The starting design is an 84-residue minibinder that lies against a DUF2703 domain-containing protein from a Thermoproteota archaeon, touching it mainly with its third strand and third helix.

Target sequence: MVSGKRGDLHAYSGTSCRFNTPHRKDKKEYWSINHMSAKVSVYYTPECPADEFLKELRETLSEAGISYEIEEIVLVSDDEAVEHKVLGVPTVRINGVDVDPNFEDKGIYKAACTRLYKWKGGVYSFPPKEMILEALKRLGVQK

Starting binder sequence: NMSIEDILRLVEAAASKFPNVEVEVDEDGNIYLILRDKNGNPNRIPVLPAKAYRDASEARREKLRRQLEDKLLKLFDWLEDEDQ

Backbone model:
Amino acid sequence: MVSGKRGDLHAYSGTSCRFNTPHRKDKKEYWSINHMSAKVSVYYTPECPADEFLKELRETLSEAGISYEIEEIVLVSDDEAVEHKVLGVPTVRINGVDVDPNFEDKGIYKAACTRLYKWKGGVYSFPPKEMILEALKRLGVQK
Amino acid sequence: NMSIEDILRLVEAAASKFPNVEVEVDEDGNIYLILRDKNGNPNRIPVLPAKAYRDASEARREKLRRQLEDKLLKLFDWLEDEDQ
């Protein structure tokens, strides 16, 4: 199968998962980069635009000195909220885990701009910077 | 059937219980609550997106009103707990 280092790479017709990635640095370098990185997912709706938060989020992640990728997911229906198990927006996850340490999944999923964050005596519409920084440490992305 | 002005009056009445909460309306008519943290930094909590509300059907407006009511009840409940 793998002749010339692309044999695992059809990638599309059920062949599989073994070796087909387009980023062709050797695997151990890719693997090391992924273990030091964060995938940060931001779920929101048009009624809760995230532009200012996303700008601040990029600054926060850059200050933390980590490799990161920000994924924006705009929800337009409650069915999408069910698919992503989102209990209201905005929702922010690092590597799939909600940044709020007090988050409880109560099973009521809505694409609604109703989520608030309580942090050290304040109330916020998006996760505050300190909550995000502590989540990076708690989740093992930053020391 | 509530207008944006009716909603603003209700938000202002509810917020008046909390001396450190301000109500702000921007140039587009969006309604926010302004909360300050212990360092005095303002934090804007969106309450009503004016364009979305004006452009919405009555059924959608009712859904938006319920969403803002849920949000405000949660926010003010948290503010009362912090003051107790």
């Amino acid at each position: 199968m793998v002749s010339g280092k692309r044999g695992d790479l059809h990638a599309y017709s059920g062949t599989s998962c073994r070796f087909n990635t387009p980023h062709r640095k050797d695997k151990k370098e890719y693997w090391s980069i992924n273990h030091m990185s964060a995938k940060v997912s931001v779920y929101y709706t048009p009624e809760c635009p995230a532009d200012e938060f996303l700008k601040e989020l990029r600054e926060t992640l850059s200050e933390a000195g980590i490799s990161y990728e920000i994924e924006e997911i705009v929800l337009v229906s409650d069915d999408e909220a069910v698919e992503h198990k989102v209990l209201g927006v905005p929702t922010v996850r690092i590597n799939g885990v909600d940044v709020d340490p007090n988050f409880e999944d109560k099973g009521i999923y809505k694409a609604a701009c109703t989520r608030l964050y309580k942090w050290k005596g304040g109330v916020y519409s998006f996760p505050p910077k300190e909550m995000i920084l502590e989540a990076l440490k708690r989740l093992g992305v930053q020391k | 059937n509530m207008s944006i002005e009716d909603i603003l009056r209700l938000v202002e009445a509810a917020a008046s219980k909390f001396p450190n909460v301000e109500v702000e309306v921007d140039e587009d008519g969006n309604i926010y609550l302004i909360l300050r943290d212990k360092n005095g930094n303002p934090n804007r909590i969106p309450v009503l997106p004016a364009k979305a509300y004006r452009d919405a059907s009555e059924a959608r407006r009712e859904k938006l009103r319920r969403q803002l009511e849920d949000k405000l009840l949660k926010l003010f409940d948290w503010l009362e707990d912090e003051d107790q």

The binder's third strand runs along target V123, Y124 and S125. Its third helix crosses target A112, T114 and L116 and forms salt bridges with target E47, D78 and K118. All structures and binding outcomes here are predictions, with no experiment behind them.

Mutations are always in the binder, and the residues they touch belong to the target. Each design is made from the reference, the best design so far, and compared with it.

## Design 1

Problem: Binder L35 touches target V123, R60 pairs with E47, and K71 rests on T114 and L116. What does L35G/R60K/K71A do?

Solution: Predicted affinity falls sharply. No reliable pose emerges, so the new contacts are unknown. Shortening three interface side chains may remove too much support.

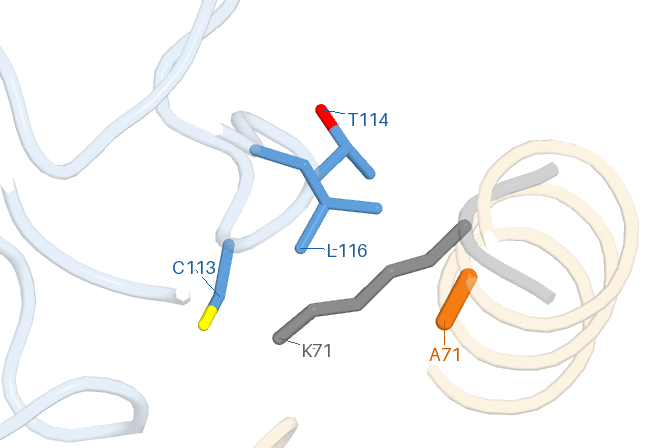
K71A, laid onto the earlier pose near target C113, T114 and L116, with the old side chain gray, the new one orange and the target blue. Throughout, dashed lines are the polar contacts of just the one model drawn; only those that persist from model to model count as bonds in the text.

## Design 2

Problem: Binder N43 hydrogen-bonds to the target's V123 backbone and touches Y124, while E69 and D70 have no lasting contact. How does N43S/E69A/D70E fare?

Solution: It scores above the start and becomes the reference. Serine keeps both contacts, and E70 forms a salt bridge with target K110 and touches T114. Glutamate's extra carbon plausibly supplies the reach.

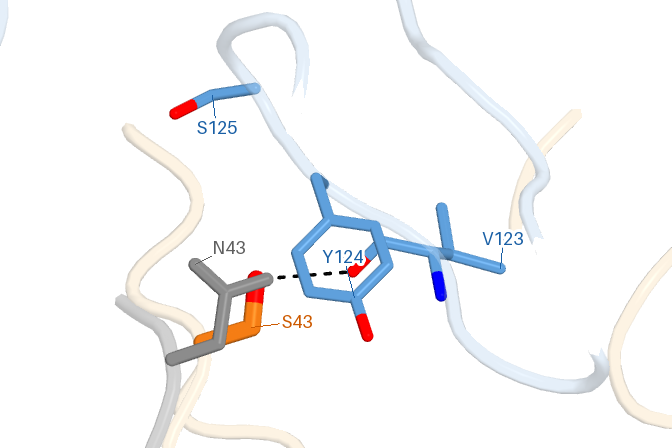
N43S beside target V123, Y124 and S125.

## Design 3

Problem: Binder L35 touches target V123, and Q67 lies against A112 and T114. What follows from L35V/Q67D?

Solution: The modelled interaction gets stronger, and both mutations carry forward. V35 has no lasting contact and D67 keeps only target T114, so the contacts leave the gain unexplained.

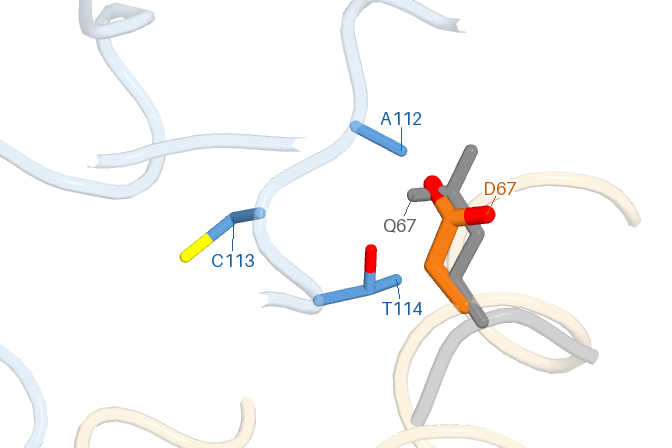
Q67D near target A112, C113 and T114.

## Design 4

Problem: Binder R44 bonds through its backbone to target S125, E70 pairs with K110, K71 bonds to the C113 backbone, and L79 grazes V123. What about R44K/E70F/K71E/L79M?

Solution: The calculation strongly disfavors it. Both hydrogen bonds and the bridge from position 70 disappear. These polar losses probably matter, even though binder D67 now pairs with target K110.

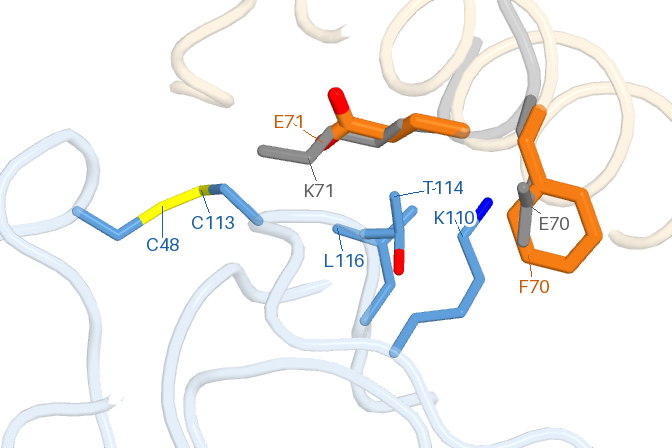
K71E and E70F with target C48, K110, C113, T114 and L116.

## Design 5

Problem: Binder L64 touches target E47, E70 pairs with K110, and K71 bonds to the C113 backbone. Where does L64F/E70K/K71M rank?

Solution: Far lower. F64 keeps its contact, but K70 puts a positive charge beside target K110, and M71 lacks the amino group for the hydrogen bond. Repulsion and the lost bond are both likely costs.

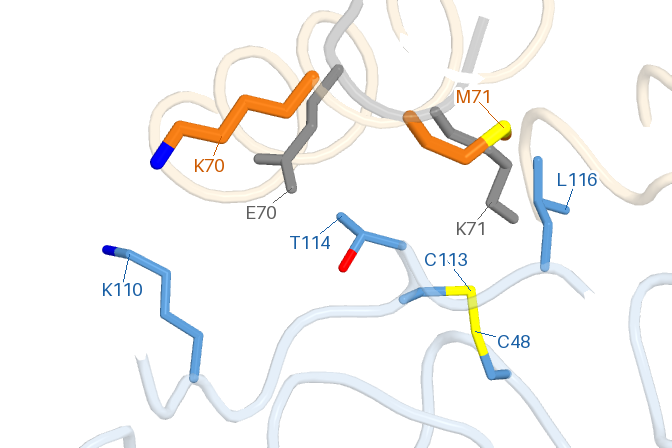
K71M and E70K with target C48, K110, C113, T114 and L116.

## Design 6

Problem: Binder D67 touches target T114 and K74 bonds to its backbone, while L75 and, faintly, L79 meet V123. What does D67E/K74R/L75I/L79A change?

Solution: Predicted affinity falls. E67 adds target A112 and I75 moves to L116, but R74 loses the hydrogen bond and binder I45 leaves target Y124 and S125. The losses may outweigh the new packing.

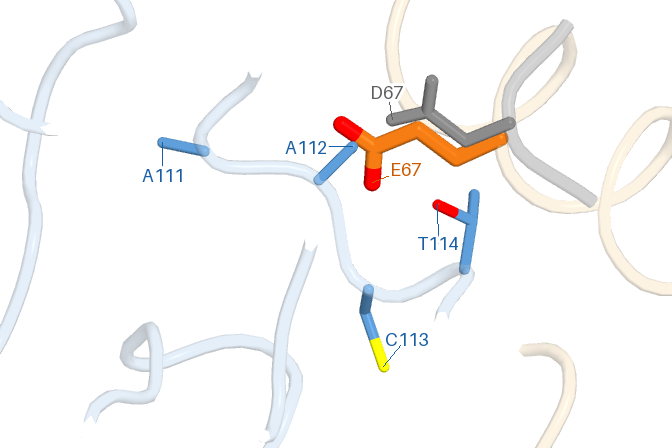
D67E beside target A111, A112, C113 and T114.

## Design 7

Problem: Binder S43 bonds to the target's V123 backbone, L79 grazes V123, and D26 has no lasting contact. How does D26S/S43V/L79N compare?

Solution: It scores far below the reference. V43 still touches target Y124 but has no hydroxyl, and the hydrogen bond is gone. That is a plausible cause, though binder K71 also loses packing.

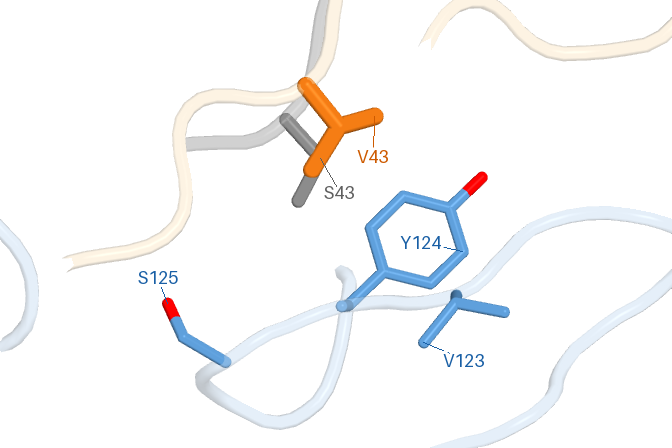
S43V beside target V123, Y124 and S125.

## Design 8

Problem: Binder S43 and R44 bond to target V123 and S125, D67 touches T114, and E70 pairs with K110. What comes of S43L/R44H/D67Y/E70D?

Solution: The modelled interaction gets much weaker. H44 keeps its backbone bond and Y67 gains a hydrogen bond to target D78, but L43 loses the V123 bond and binder R60 leaves target E47. D70 loses its contacts despite keeping the charge, which suggests that length matters there.

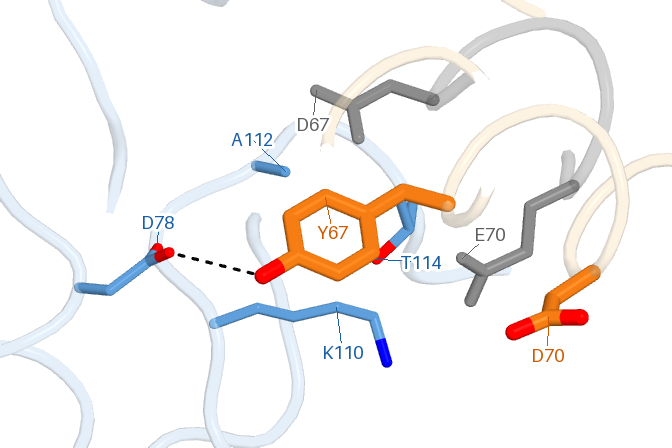
D67Y and E70D with target D78, K110, A112 and T114.

## Design 9

Problem: Binder R44 bonds to target S125, D67 and K74 meet T114, and W78 covers L116, Y117, K118 and V123. What does R44N/D67Y/K74I/W78R bring?

Solution: Predicted affinity drops steeply, and the pose shifts. I74 loses the bond to the target's T114 backbone. R78 bonds to the L116 backbone but packs only against K118, probably a poor exchange for a broad aromatic ring.

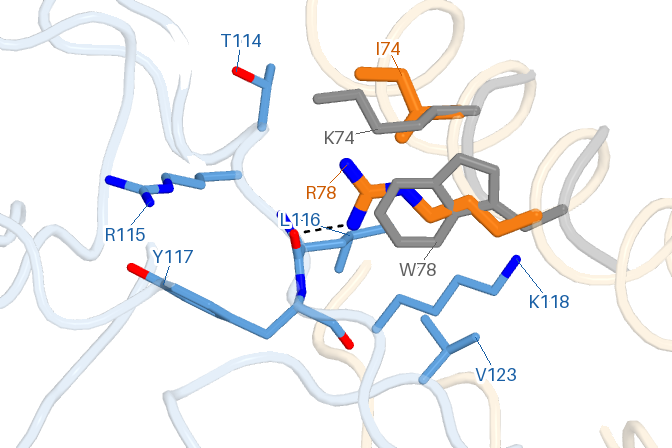
W78R and K74I with target T114, R115, L116, Y117, K118 and V123.

## Design 10

Problem: Binder P49 touches target E47 and L75 touches V123, while K17 and F76 have no lasting contact. Where does K17R/P49Y/L75V/F76I land?

Solution: It ranks higher and becomes the reference. Y49 lies against target C48 and P49, V75 meets L116, and binder R44 gains a salt bridge with target E52. The ring's added surface and the new charge pair may both help, though no mutation is tested alone.

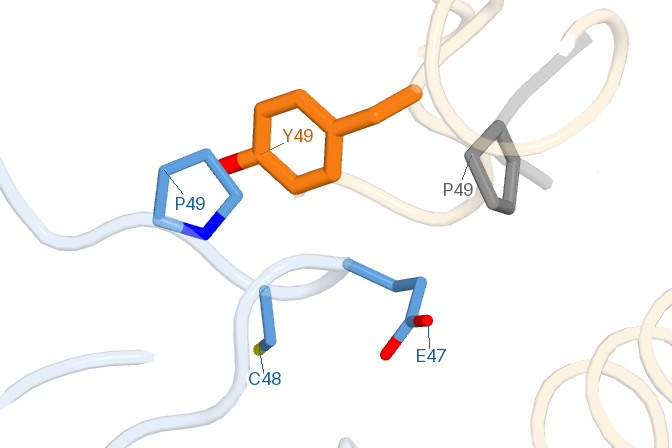
P49Y beside target E47, C48 and P49.

## Design 11

Problem: Binder R44 pairs with target E52, while R60 pairs with E47 and L64 packs against it. What happens with R44E/R60H/L64M?

Solution: It is heavily disfavored by the calculation. E44 loses its bridge, H60 makes only a hydrogen bond, and M64 keeps its contact. Although binder K63 picks up target E47, these acidic partners probably suit the arginines better.

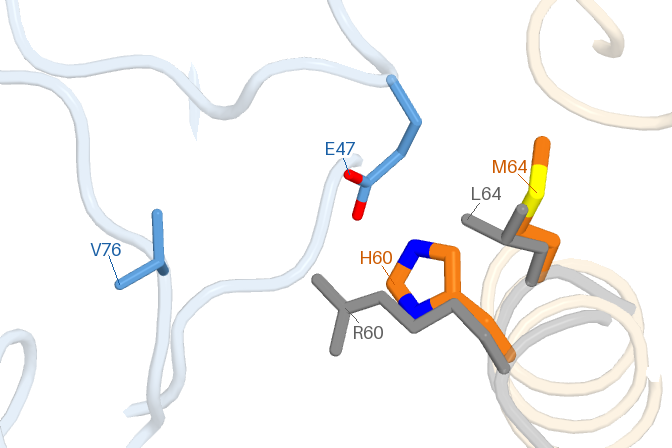
R60H and L64M near target E47 and V76.

## Design 12

Problem: Binder E70 pairs with target K110, and K71 rests on T114 and L116 while now bonding to S125. How does E70M/K71F score?

Solution: Far below the reference. M70 touches target K110 and F71 keeps the packing, but the salt bridge and hydrogen bond vanish. Nonpolar contact alone seems insufficient for this pair of positions.

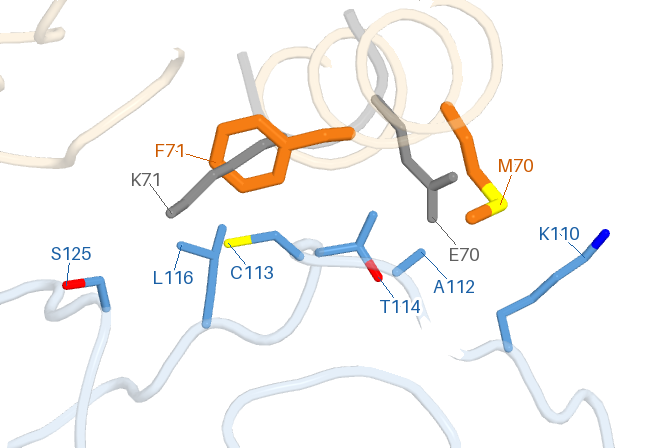
K71F and E70M with target K110, A112, C113, T114, L116 and S125.

## Design 13

Problem: Binder I45 touches target V123, P46 touches S125, A52 touches E47, and K71 bonds to S125. What is the effect of I45L/P46L/A52S/K71P?

Solution: The modelled interaction weakens greatly, and the pose moves. L46 and S52 gain hydrogen bonds, but P71 has none and binder R44 loses target E52. Proline may also distort the third helix.

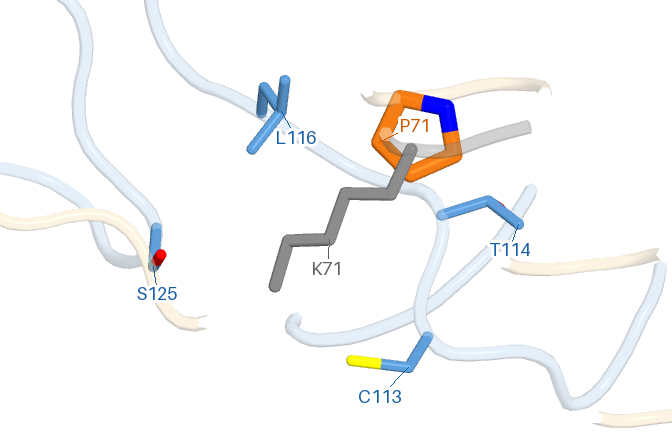
K71P near target C113, T114, L116 and S125.

## Design 14

Problem: Binder P46 touches target S125, and W78 covers K118, G121, G122 and V123. What does P46N/W78F do?

Solution: Predicted affinity is about unchanged, and the reference stays. F78 touches the same residues, and N46 adds a backbone bond to target S125. A smaller aromatic ring appears adequate, at least in this pairing.

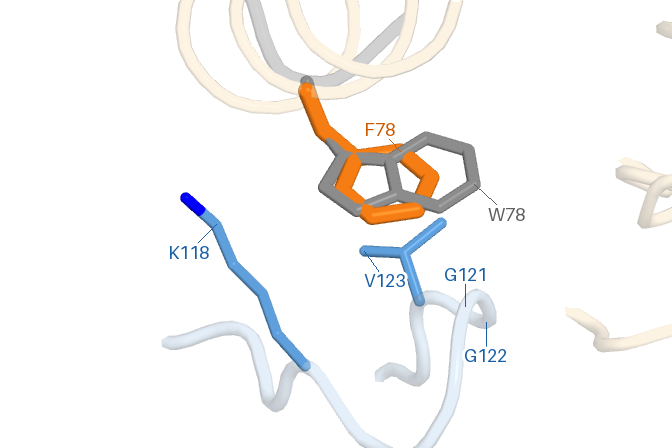
W78F against target K118, G121, G122 and V123.

## Design 15

Problem: Binder I45 touches target V123, and E70 pairs with K110. How does I45M/E70K rank?

Solution: It ranks much lower. M45 trades target V123 for L116 and S125, while K70 only brushes T114. Lysine cannot pair with target K110, a likely cost, and binder K71 also loses its hydrogen bond.

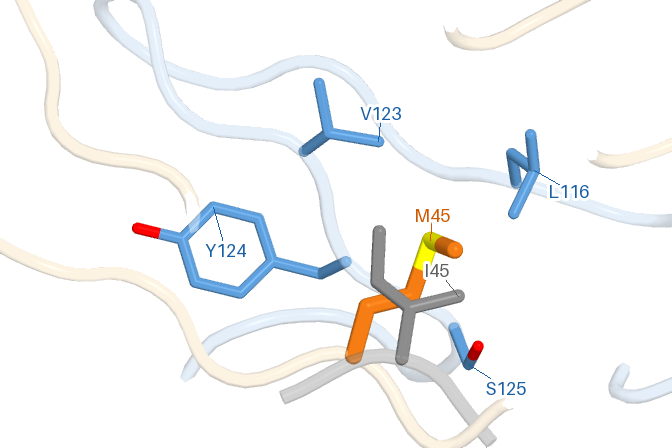
I45M near target L116, V123, Y124 and S125.

## Design 16

Problem: Binder I45 touches target V123, D67 touches A112, and E70 pairs with K110. What follows from I45V/D67E/E70M?

Solution: The calculation strongly prefers the reference. V45 adds target L116 and E67 bonds to the C113 backbone, but the salt bridges to target K110 and E52 are lost. The additions apparently cannot replace them.

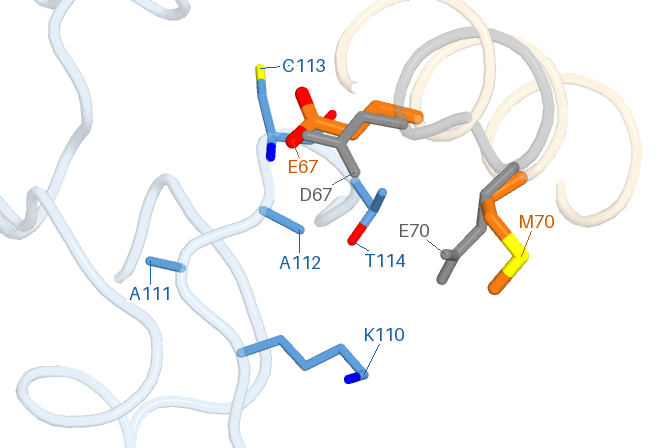
D67E and E70M with target K110, A111, A112, C113 and T114.

## Design 17

Problem: Binder S43 bonds to target V123, A52 touches E47, D67 touches A112, and W78 spans K118 and G121 to V123. What about S43L/A52H/D67I/W78L?

Solution: Predicted affinity falls a long way. H52 and I67 touch more of the target, but L43 loses the hydrogen bond, L78 leaves target G121 and G122, and binder R44 loses target E52. Again, extra packing seems not to repay lost polar bonds.

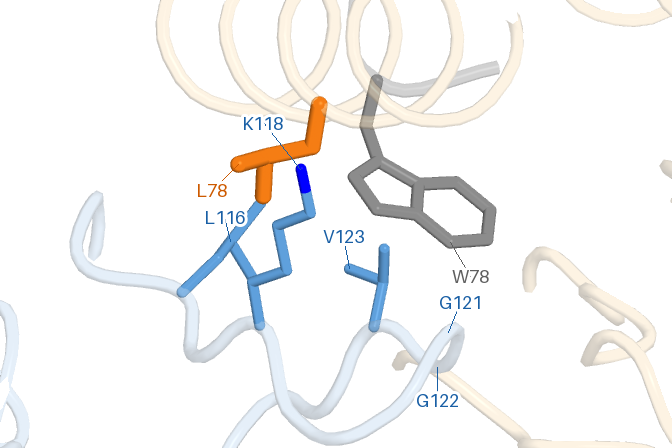
W78L with target L116, K118, G121, G122 and V123.

## What the target wants

Design 10 is the best overall, scoring far above the start with a confidently predicted interface. It carries K17R/L35V/N43S/P49Y/Q67D/E69A/D70E/L75V/F76I.

Final binder sequence: NMSIEDILRLVEAAASRFPNVEVEVDEDGNIYLIVRDKNGNPSRIPVLYAKAYRDASEARREKLRRDLAEKLLKVIDWLEDEDQ

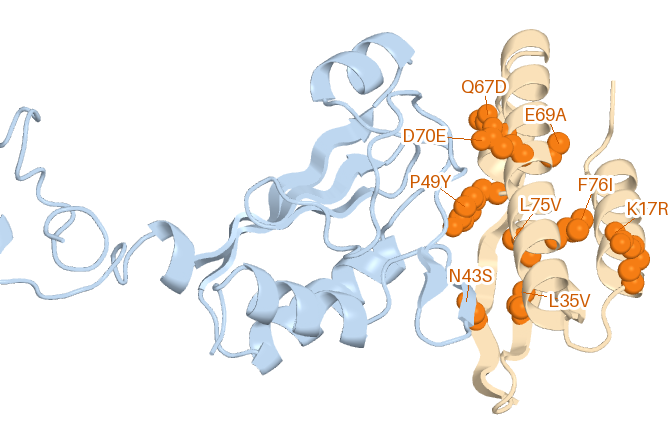
The final complex, with the target pale blue, the binder pale orange and side chains that differ from the start as orange spheres.

Because mutations always come in groups, the lessons for single positions are inferences. The predictions favor matched charges: glutamate at binder position 70 for target K110, and arginines at 44 and 60 for target E52 and E47. They also favor hydrogen bonds from a small polar residue at 43 to the target's V123 backbone, and from lysines at 71 and 74 to target S125 and T114.

For packing, the favored binder has tyrosine at 49 against target C48 and P49, branched nonpolar residues at 35, 45 and 75 over target V123 and L116, a short aspartate at 67, and an aromatic ring at 78 across target K118 and G121 to V123. The predictions argue against shortening, neutralizing or reversing E70, replacing K71, making position 43 nonpolar, and giving up salt bridges or hydrogen bonds for extra bulk.